# Nanobody substitutions against ribosomal protein bS20

The nanobody covered a mostly helical surface of bacterial small ribosomal subunit protein bS20, where a hydrophobic patch lay among glutamates, glutamines and basic side chains.

Target sequence: MPNIKSAIKRVQITRKRTLRNASLKSMLRTSIKKFHVTLQSGNLEAAERQLREAIRRIDKSVTKGILHRNAAARKKSRLTRKFQAAVKEQQTQQTA

Starting nanobody: EVQLVESGGGLVQAGGSLRLFCAASGFTIEGKSMAWLRQAPGKRREWVALISLTDSTDYADSVKDRFTISRDNAKNTVSLQMNSLKPEDTAIYFCARFTGIGRYLWGQGTQVTVSS

The two are predicted to dock like this:
């Protein structure tokens, strides 16, 4: 009897974590896509807000055990560098 | 009202150092990218340094390893430490923040003059 209750509890915990992790991964993918789309439009202020949200979700993914800390750092660095390149390009064009 | 005010400019001999400050009001600089630009006499405004929302930095090749951009979120200021100054660094220096597609906010600037 106790082993059956423990097994049921472990299944419920596993299911809840699987659904949570899928939701977090989906929200992260969406935030990154929004950032890329907005960055291509040239709206740097909006793209910066979306990059900040994506960084927050990457950090949450580490806290929840979905991403390793080193993988998260690499992902944030790539996104940030893409943003920096867009900022530098737009600043140069403003003087023309 | 959103405003940027640059300060710390002056006259300095070649090889010397100077630290510029940018005070932001009307908005918080924490989590935001900020930049320094400069305009030499008879030349167009050019990009000098960028500090990203995550505090990663990037520099124009002409100032790399001599200039350091940093921020103080508590004081709501951005700084530019300029070392090993050269006469070609003579310019008006502007602190900048992008405000939309192709648009930037900057202040009146601060003059840096490097004598040989």
């Amino acid at each position: 009897m106790p082993n059956i209750k423990s097994a049921i509890k472990r299944v419920q915990i596993t299911r809840k974590r699987t659904l949570r992790n899928a939701s977090l991964k989906s929200m992260l993918r969406t935030s990154i896509k929004k950032f890329h789309v907005t960055l291509q439009s040239g709206n740097l202020e909006a793209a910066e807000r979306q990059l900040r949200e994506a960084i927050r979700r990457i950090d949450k993914s580490v806290t929840k055990g979905i991403l390793h800390r080193n993988a998260a750092a690499r992902k944030k660095s790539r996104l940030t560098r893409k943003f920096q390149a867009a900022v530098k390009e737009q600043q140069t064009q403003q003087t023309a | 009202e959103v405003q940027l005010v640059e300060s710390g400019g002056g006259l300095v001999q070649a090889g010397g150092s100077l630290r510029l400050f940018c005070a932001a009001s009307g908005f918080t600089i924490e989590g935001k990218s900020m930049a320094w630009l400069r305009q030499a006499p008879g030349k167009r405004r050019e990009w000098v340094a960028l500090i990203s929302l995550t505090d990663s930095t990037d520099y124009a090749d002409s100032v790399k390893d001599r200039f350091t951009i940093s921020r103080d979120n508590a004081k709501n200021t951005v700084s530019l430490q300029m070392n090993s100054l050269k006469p070609e660094d003579t310019a008006i220096y502007f602190c900048a923040r992008f405000t939309g597609i192709g648009r930037y906010l900057w202040g009146q600037g601060t003059q840096v003059t490097v004598s040989s």

All structures and binding effects were computed rather than measured, so experiments might disagree. Numbering runs sequentially along each chain, without an antibody scheme. Each step was compared with the parent sequence, meaning the best design up to that point.

## Step 1: Leu50Pro + Ser52Pro + Gly100Glu

Leu50Pro + Ser52Pro + Gly100Glu came out far behind in the prediction. In the parent, CDR2 residues Leu50 and Ser52 rested against target Gln84, while CDR3 Gly100 grazed target Glu45. The variant could not be placed reliably. Prolines may have distorted CDR2, or the new glutamate may have been repelled.

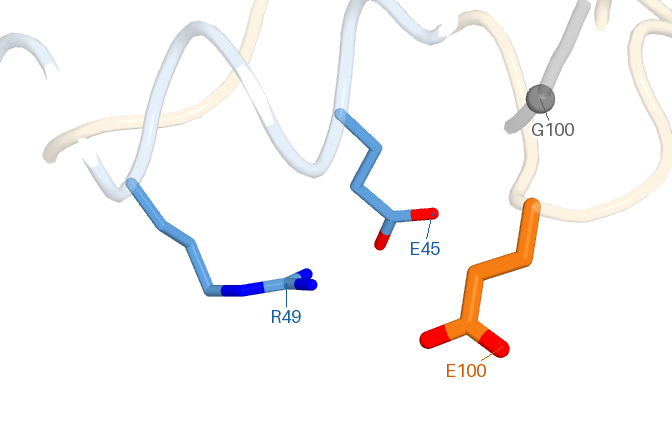
Gly100Glu overlaid on the parent's pose, with the old residue gray, the new one orange, and target Glu45 and Arg49 blue. Dashes in these pictures mark polar contacts in a single prediction; some don't hold up in repeat predictions, and the text doesn't count them.

## Step 2: Ser33Leu

Ser33Leu was predicted to be very harmful in this parent. The CDR1 serine had hydrogen-bonded to target Glu48 through both backbone and hydroxyl. Leucine lacks the hydroxyl, but without a trustworthy bound structure, the contacts did not establish a cause.

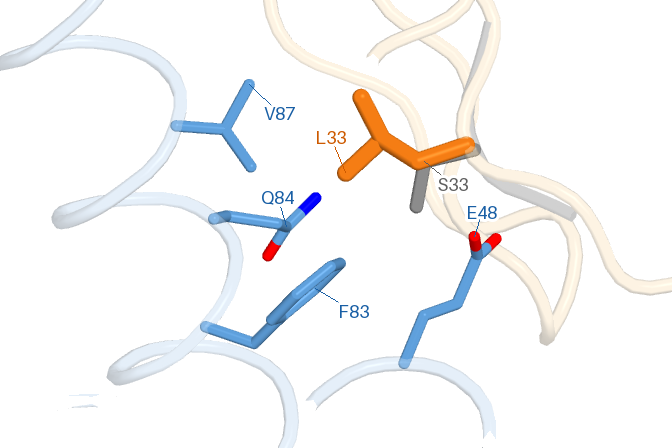
Ser33Leu beside target Glu48, Phe83, Gln84 and Val87.

## Step 3: Arg97Lys + Gly102Gln + Tyr104Glu

Arg97Lys + Gly102Gln + Tyr104Glu gave a much poorer predicted binder, with no clear binding mode. These CDR3 positions had supplied, respectively, a salt bridge to target Glu48, a backbone hydrogen bond to target Gln90, and contacts with target Val87 and Gln91. No single substitution could be blamed.

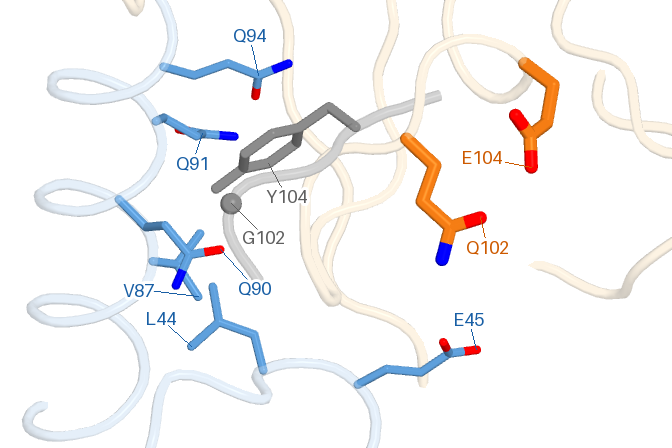
Tyr104Glu and Gly102Gln on the parent's pose, with target Val87, Gln90, Gln91 and Gln94.

## Step 4: Ser52Asp + Ser56Thr + Gly102Tyr

Ser52Asp + Ser56Thr + Gly102Tyr was expected to enhance affinity and became the parent sequence. In CDR2, Asp52 gained a hydrogen bond to target Gln84 as position 56 lost its own. Binder Tyr102 kept the backbone bond to target Gln90, packed against that residue and added a backbone bond to target Gln94. Binder Tyr104 also bonded to Gln90. Glutamine amides suit both carboxylates and aromatic rings, so either loop could have contributed.

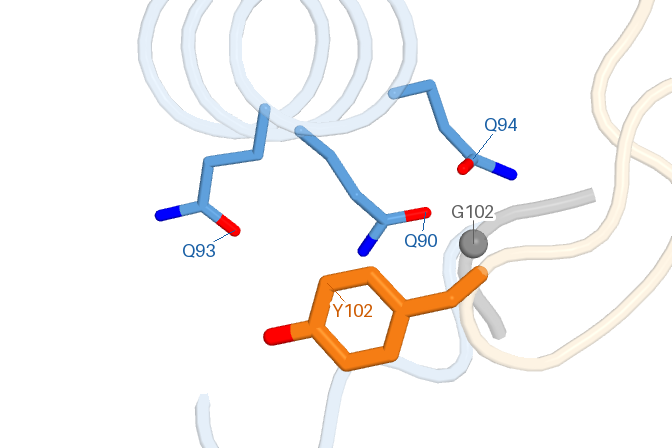
Gly102Tyr with target Gln90, Gln93 and Gln94.

## Step 5: Ser33His + Leu53Ile + Thr54Lys

Ser33His + Leu53Ile + Thr54Lys was predicted to destabilize the complex severely, leaving its geometry uncertain. Binder Ser33 had bonded to target Glu48, and CDR2 Leu53 had nestled against target Glu48, Leu51 and Arg52. A polar ring or altered branching may have fitted poorly there, although the lysine could also have mattered.

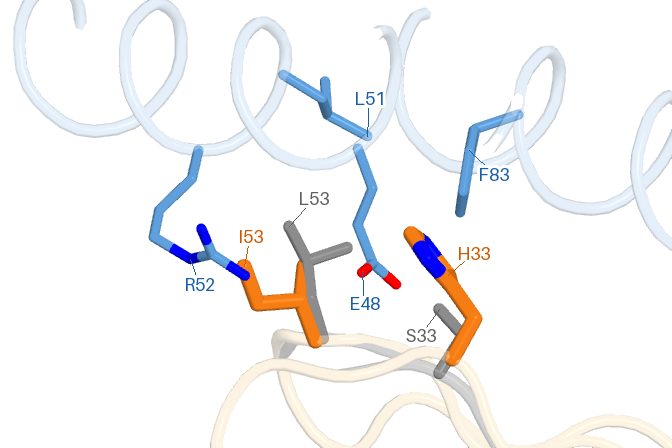
Leu53Ile and Ser33His on the parent's pose, near target Glu48, Leu51, Arg52 and Phe83.

## Step 6: Thr99Gly

A large reduction in affinity was expected from Thr99Gly. This CDR3 threonine had only brushed target Glu45, so direct contacts did not explain why no dependable pose emerged. Glycine may have made the loop too flexible.

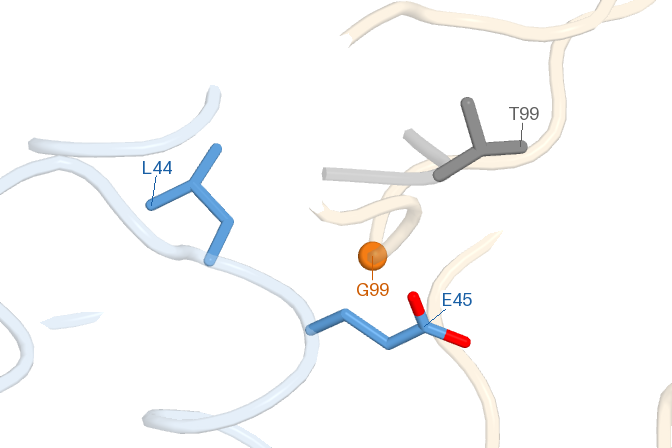
Thr99Gly superimposed on the parent's pose, beside target Leu44 and Glu45.

## Step 7: Phe98Pro

Phe98Pro came out behind in the prediction. The CDR3 phenylalanine had spanned target Leu44, Glu45, Glu48, Phe83 and Val87, whereas proline reached only Val87. Binder Arg97 gained a salt bridge to target Glu45, and binder Thr99 formed backbone bonds with target Leu44 and Glu45. These polar gains apparently could not replace the ring's packing.

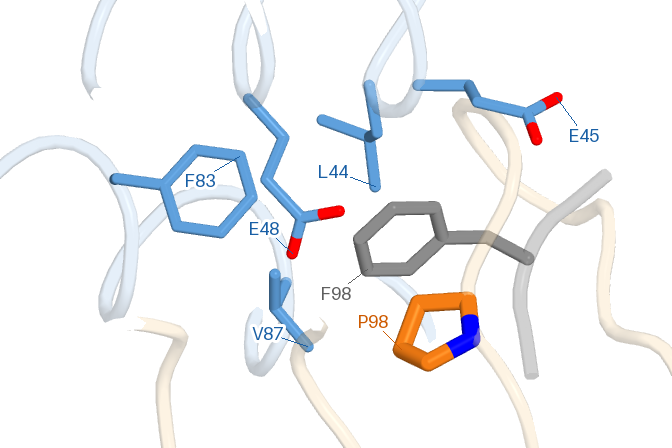
Phe98Pro among target Leu44, Glu45, Glu48, Phe83 and Val87.

## Step 8: Lys32Gln + Tyr102Arg

With Lys32Gln + Tyr102Arg, the nanobody was a far poorer predicted binder and could not be positioned with confidence. CDR1 Lys32 had lightly touched target Glu48 and Arg52, while binder Tyr102 had lain against target Gln90. Losing either the charge near Glu48 or the aromatic packing might have been responsible.

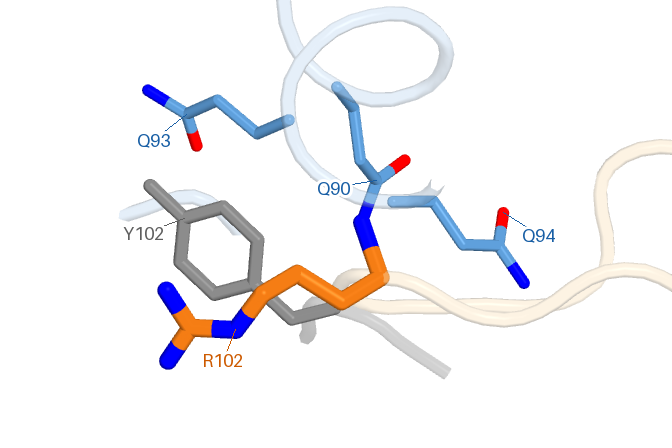
Tyr102Arg next to target Gln90, Gln93 and Gln94.

## Step 9: Ile101Gln

Ile101Gln was predicted to be harmless but offered no advantage, so isoleucine stayed. The CDR3 glutamine still touched target Asn43 and traded packing on target Gly42 for a hydrogen bond to the backbone of target Ser41. The exchange at this target loop seemed roughly even.

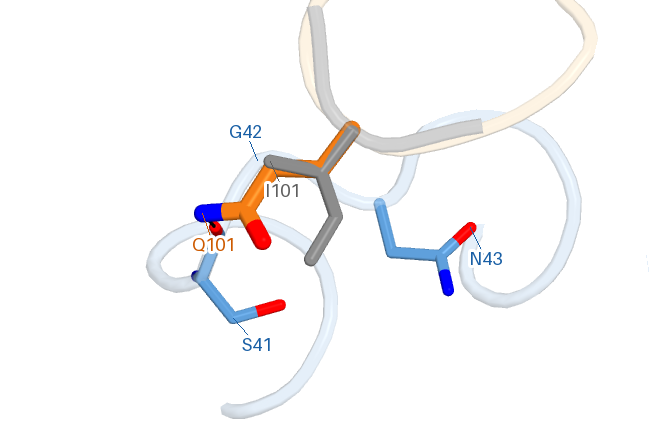
Ile101Gln with target Ser41, Gly42 and Asn43.

## Step 10: Leu53Tyr + Tyr102Val

The prediction put Leu53Tyr + Tyr102Val far behind, without a reliable complex. Tyrosine may have been too bulky for the leucine's place beside target Leu51 and Arg52. Alternatively, the short, branched valine may have been a poor replacement for the ring on target Gln90.

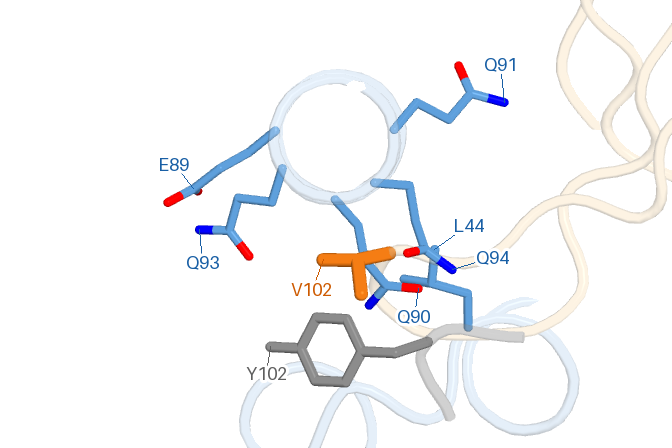
Tyr102Val on the parent's pose, near target Gln90, Gln91, Gln93 and Gln94.

## Step 11: Thr54Asp

Thr54Asp was expected to reduce affinity sharply. The CDR2 threonine had made only glancing contact with target Ile55, and the variant's placement was uncertain. One possible reason is the cost of stripping water from a carboxylate beside a hydrophobic side chain.

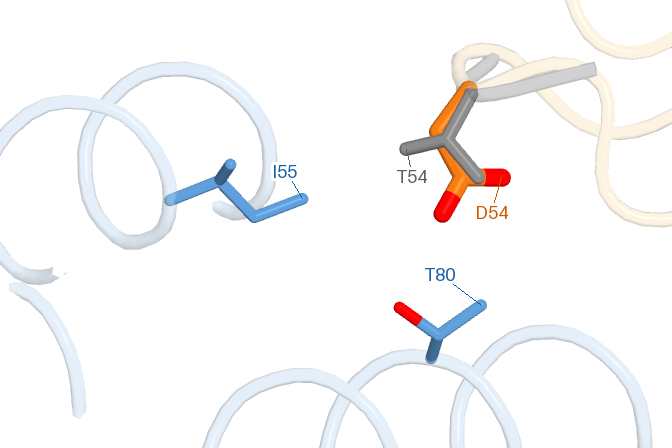
Thr54Asp overlaid on the parent's pose, with target Ile55 and Thr80.

## Step 12: Tyr104Asp

Tyr104Asp was predicted to be highly harmful. The binder's tyrosine had hydrogen-bonded to target Gln90 and stretched across Gln90, Gln91 and Gln94. No convincing pose remained, plausibly because a small charged group could not cover this helical surface as a ring did.

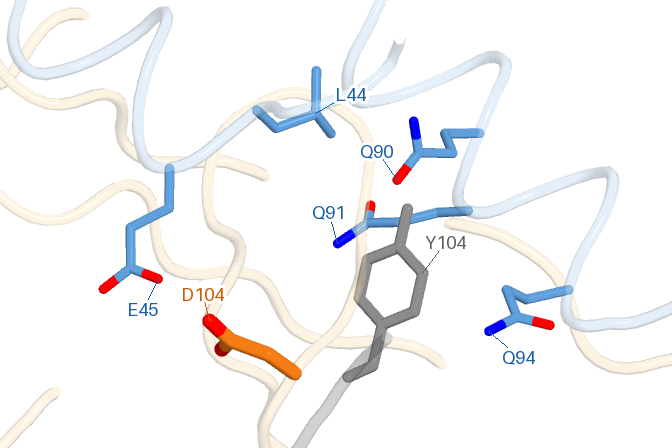
Tyr104Asp on the parent's pose, with target Gln90, Gln91 and Gln94.

## Step 13: Arg97Ile + Ile101Leu

Together, Arg97Ile + Ile101Leu were predicted to destabilize the complex greatly, and its arrangement was unresolved. Isoleucine cannot reproduce the arginine's salt bridge to target Glu48. That seemed the likelier cause, since binder position 101 had tolerated glutamine, but neither substitution was tested alone.

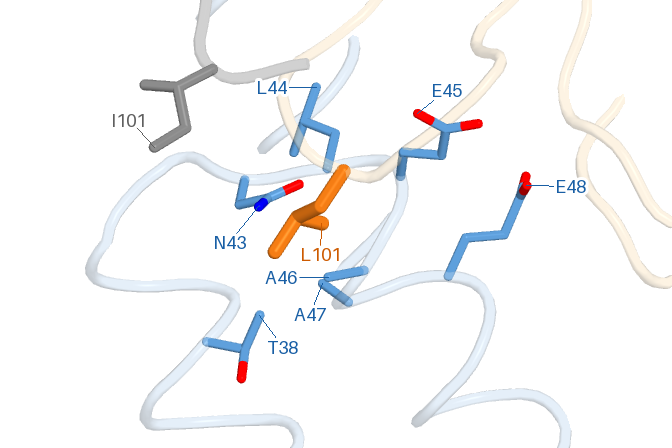
Ile101Leu on the parent's pose, near target Asn43, Leu44, Glu45 and Glu48.

## Step 14: Ser33Leu

Ser33Leu, made in the current parent sequence, came out ahead in the prediction and was kept. Leucine retained the backbone bond to target Glu48 and exchanged the hydroxyl bond for hydrophobic packing on target Phe83 and Val87. Nearby, binder Leu50 shifted from target Val87 to Lys88, and binder Thr56 gained a backbone bond to target Gln84. Binder Leu53 lost its packing on Glu48, and binder Tyr104 its bond to target Gln90.

The same substitution had fared badly in step 2. The parents differed only by Ser52Asp + Ser56Thr + Gly102Tyr, which may have anchored the nanobody well enough to accommodate leucine.

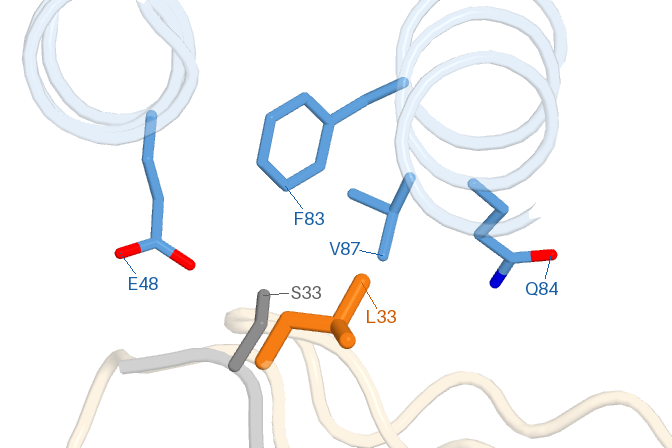
Ser33Leu among target Glu48, Phe83, Gln84 and Val87.

## Step 15: Leu33Ile + Thr56Leu + Phe98Asn

Leu33Ile + Thr56Leu + Phe98Asn made a much poorer predicted binder. Binder Ile33 and Leu56 preserved their predecessors' contacts. Binder Asn98 hydrogen-bonded to target Gln91 but kept only target Leu44 from the ring's packing partners, and CDR3 lost contacts with target Gln94. As in step 7, removing the phenylalanine was a plausible cause, though here it was not isolated.

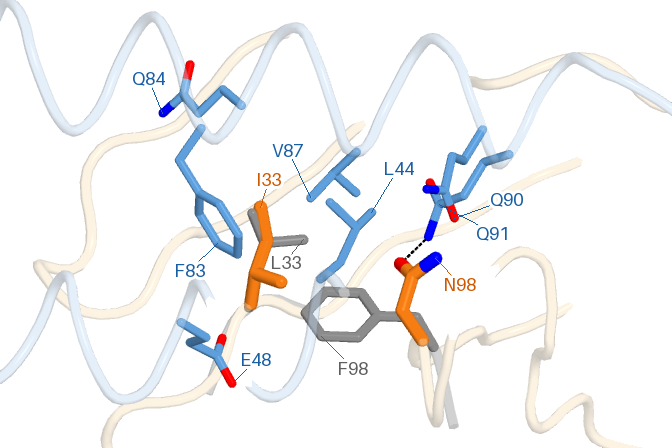
Phe98Asn and Leu33Ile with target Leu44, Glu48, Phe83, Val87 and Gln91.

## Step 16: Met34Ile + Tyr104Phe

Met34Ile + Tyr104Phe was predicted to stabilize the complex and was carried forward. Binder Phe104 still covered target Gln90, Gln91 and Gln94 but lacked the hydroxyl that had bonded to the backbone of target Val87. Binder Tyr102 also lost its backbone bond to Gln94. CDR1 position 34 had no lasting target contact before or after, so the contacts did not explain the gain.

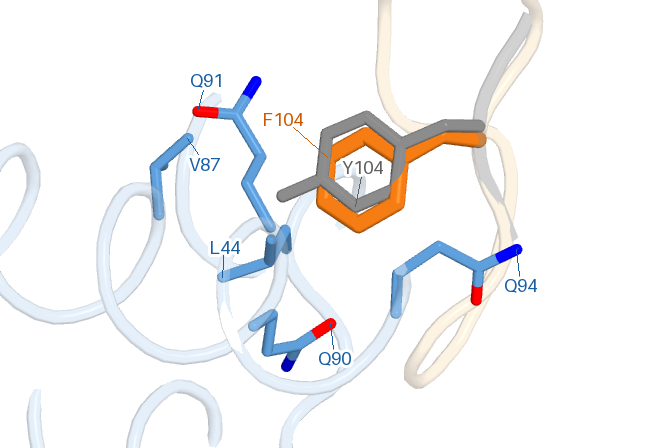
Tyr104Phe beside target Val87, Gln90, Gln91 and Gln94.

## The final design and what bS20 wants

The step 16 design was the best overall, far ahead of the start in the prediction. It carried Ser33Leu + Met34Ile + Ser52Asp + Ser56Thr + Gly102Tyr + Tyr104Phe.

Final nanobody: EVQLVESGGGLVQAGGSLRLFCAASGFTIEGKLIAWLRQAPGKRREWVALIDLTDTTDYADSVKDRFTISRDNAKNTVSLQMNSLKPEDTAIYFCARFTGIYRFLWGQGTQVTVSS

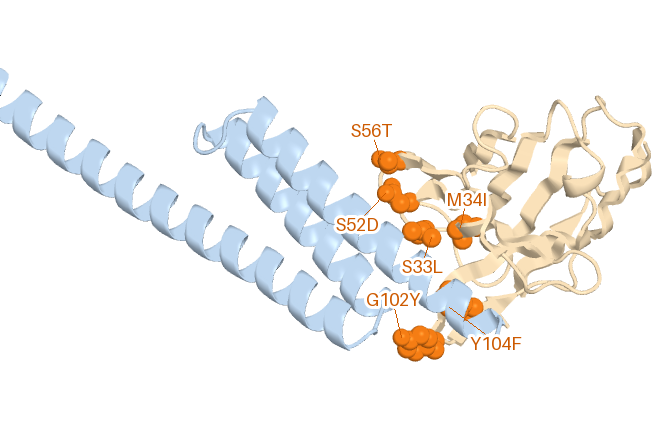
The final complex, with the target pale blue, the binder pale orange and substituted side chains as orange spheres.

The predictions favored hydrophobic cover over target Phe83 and Val87, supplied by binder Phe98 and, in a suitable background, Leu33, with Leu53 alongside on target Leu51. Complementary polar groups surrounded this core: binder Arg97, Asp58 and Asp52 paired with target Glu48, Lys88 and Gln84, respectively. Along the target's glutamine-rich stretch, the favored designs had aromatic rings at binder positions 102 and 104, and the latter needed no hydroxyl in the final sequence. Binder position 101 accepted isoleucine or glutamine.

The predictions argued against removing the rings at binder positions 98 and 104, and against aspartate at 54 or glycine at 99, even though those last positions hardly met the target. Replacing binder Arg97 and putting prolines in CDR2 were also disfavored, but were tested only alongside other substitutions.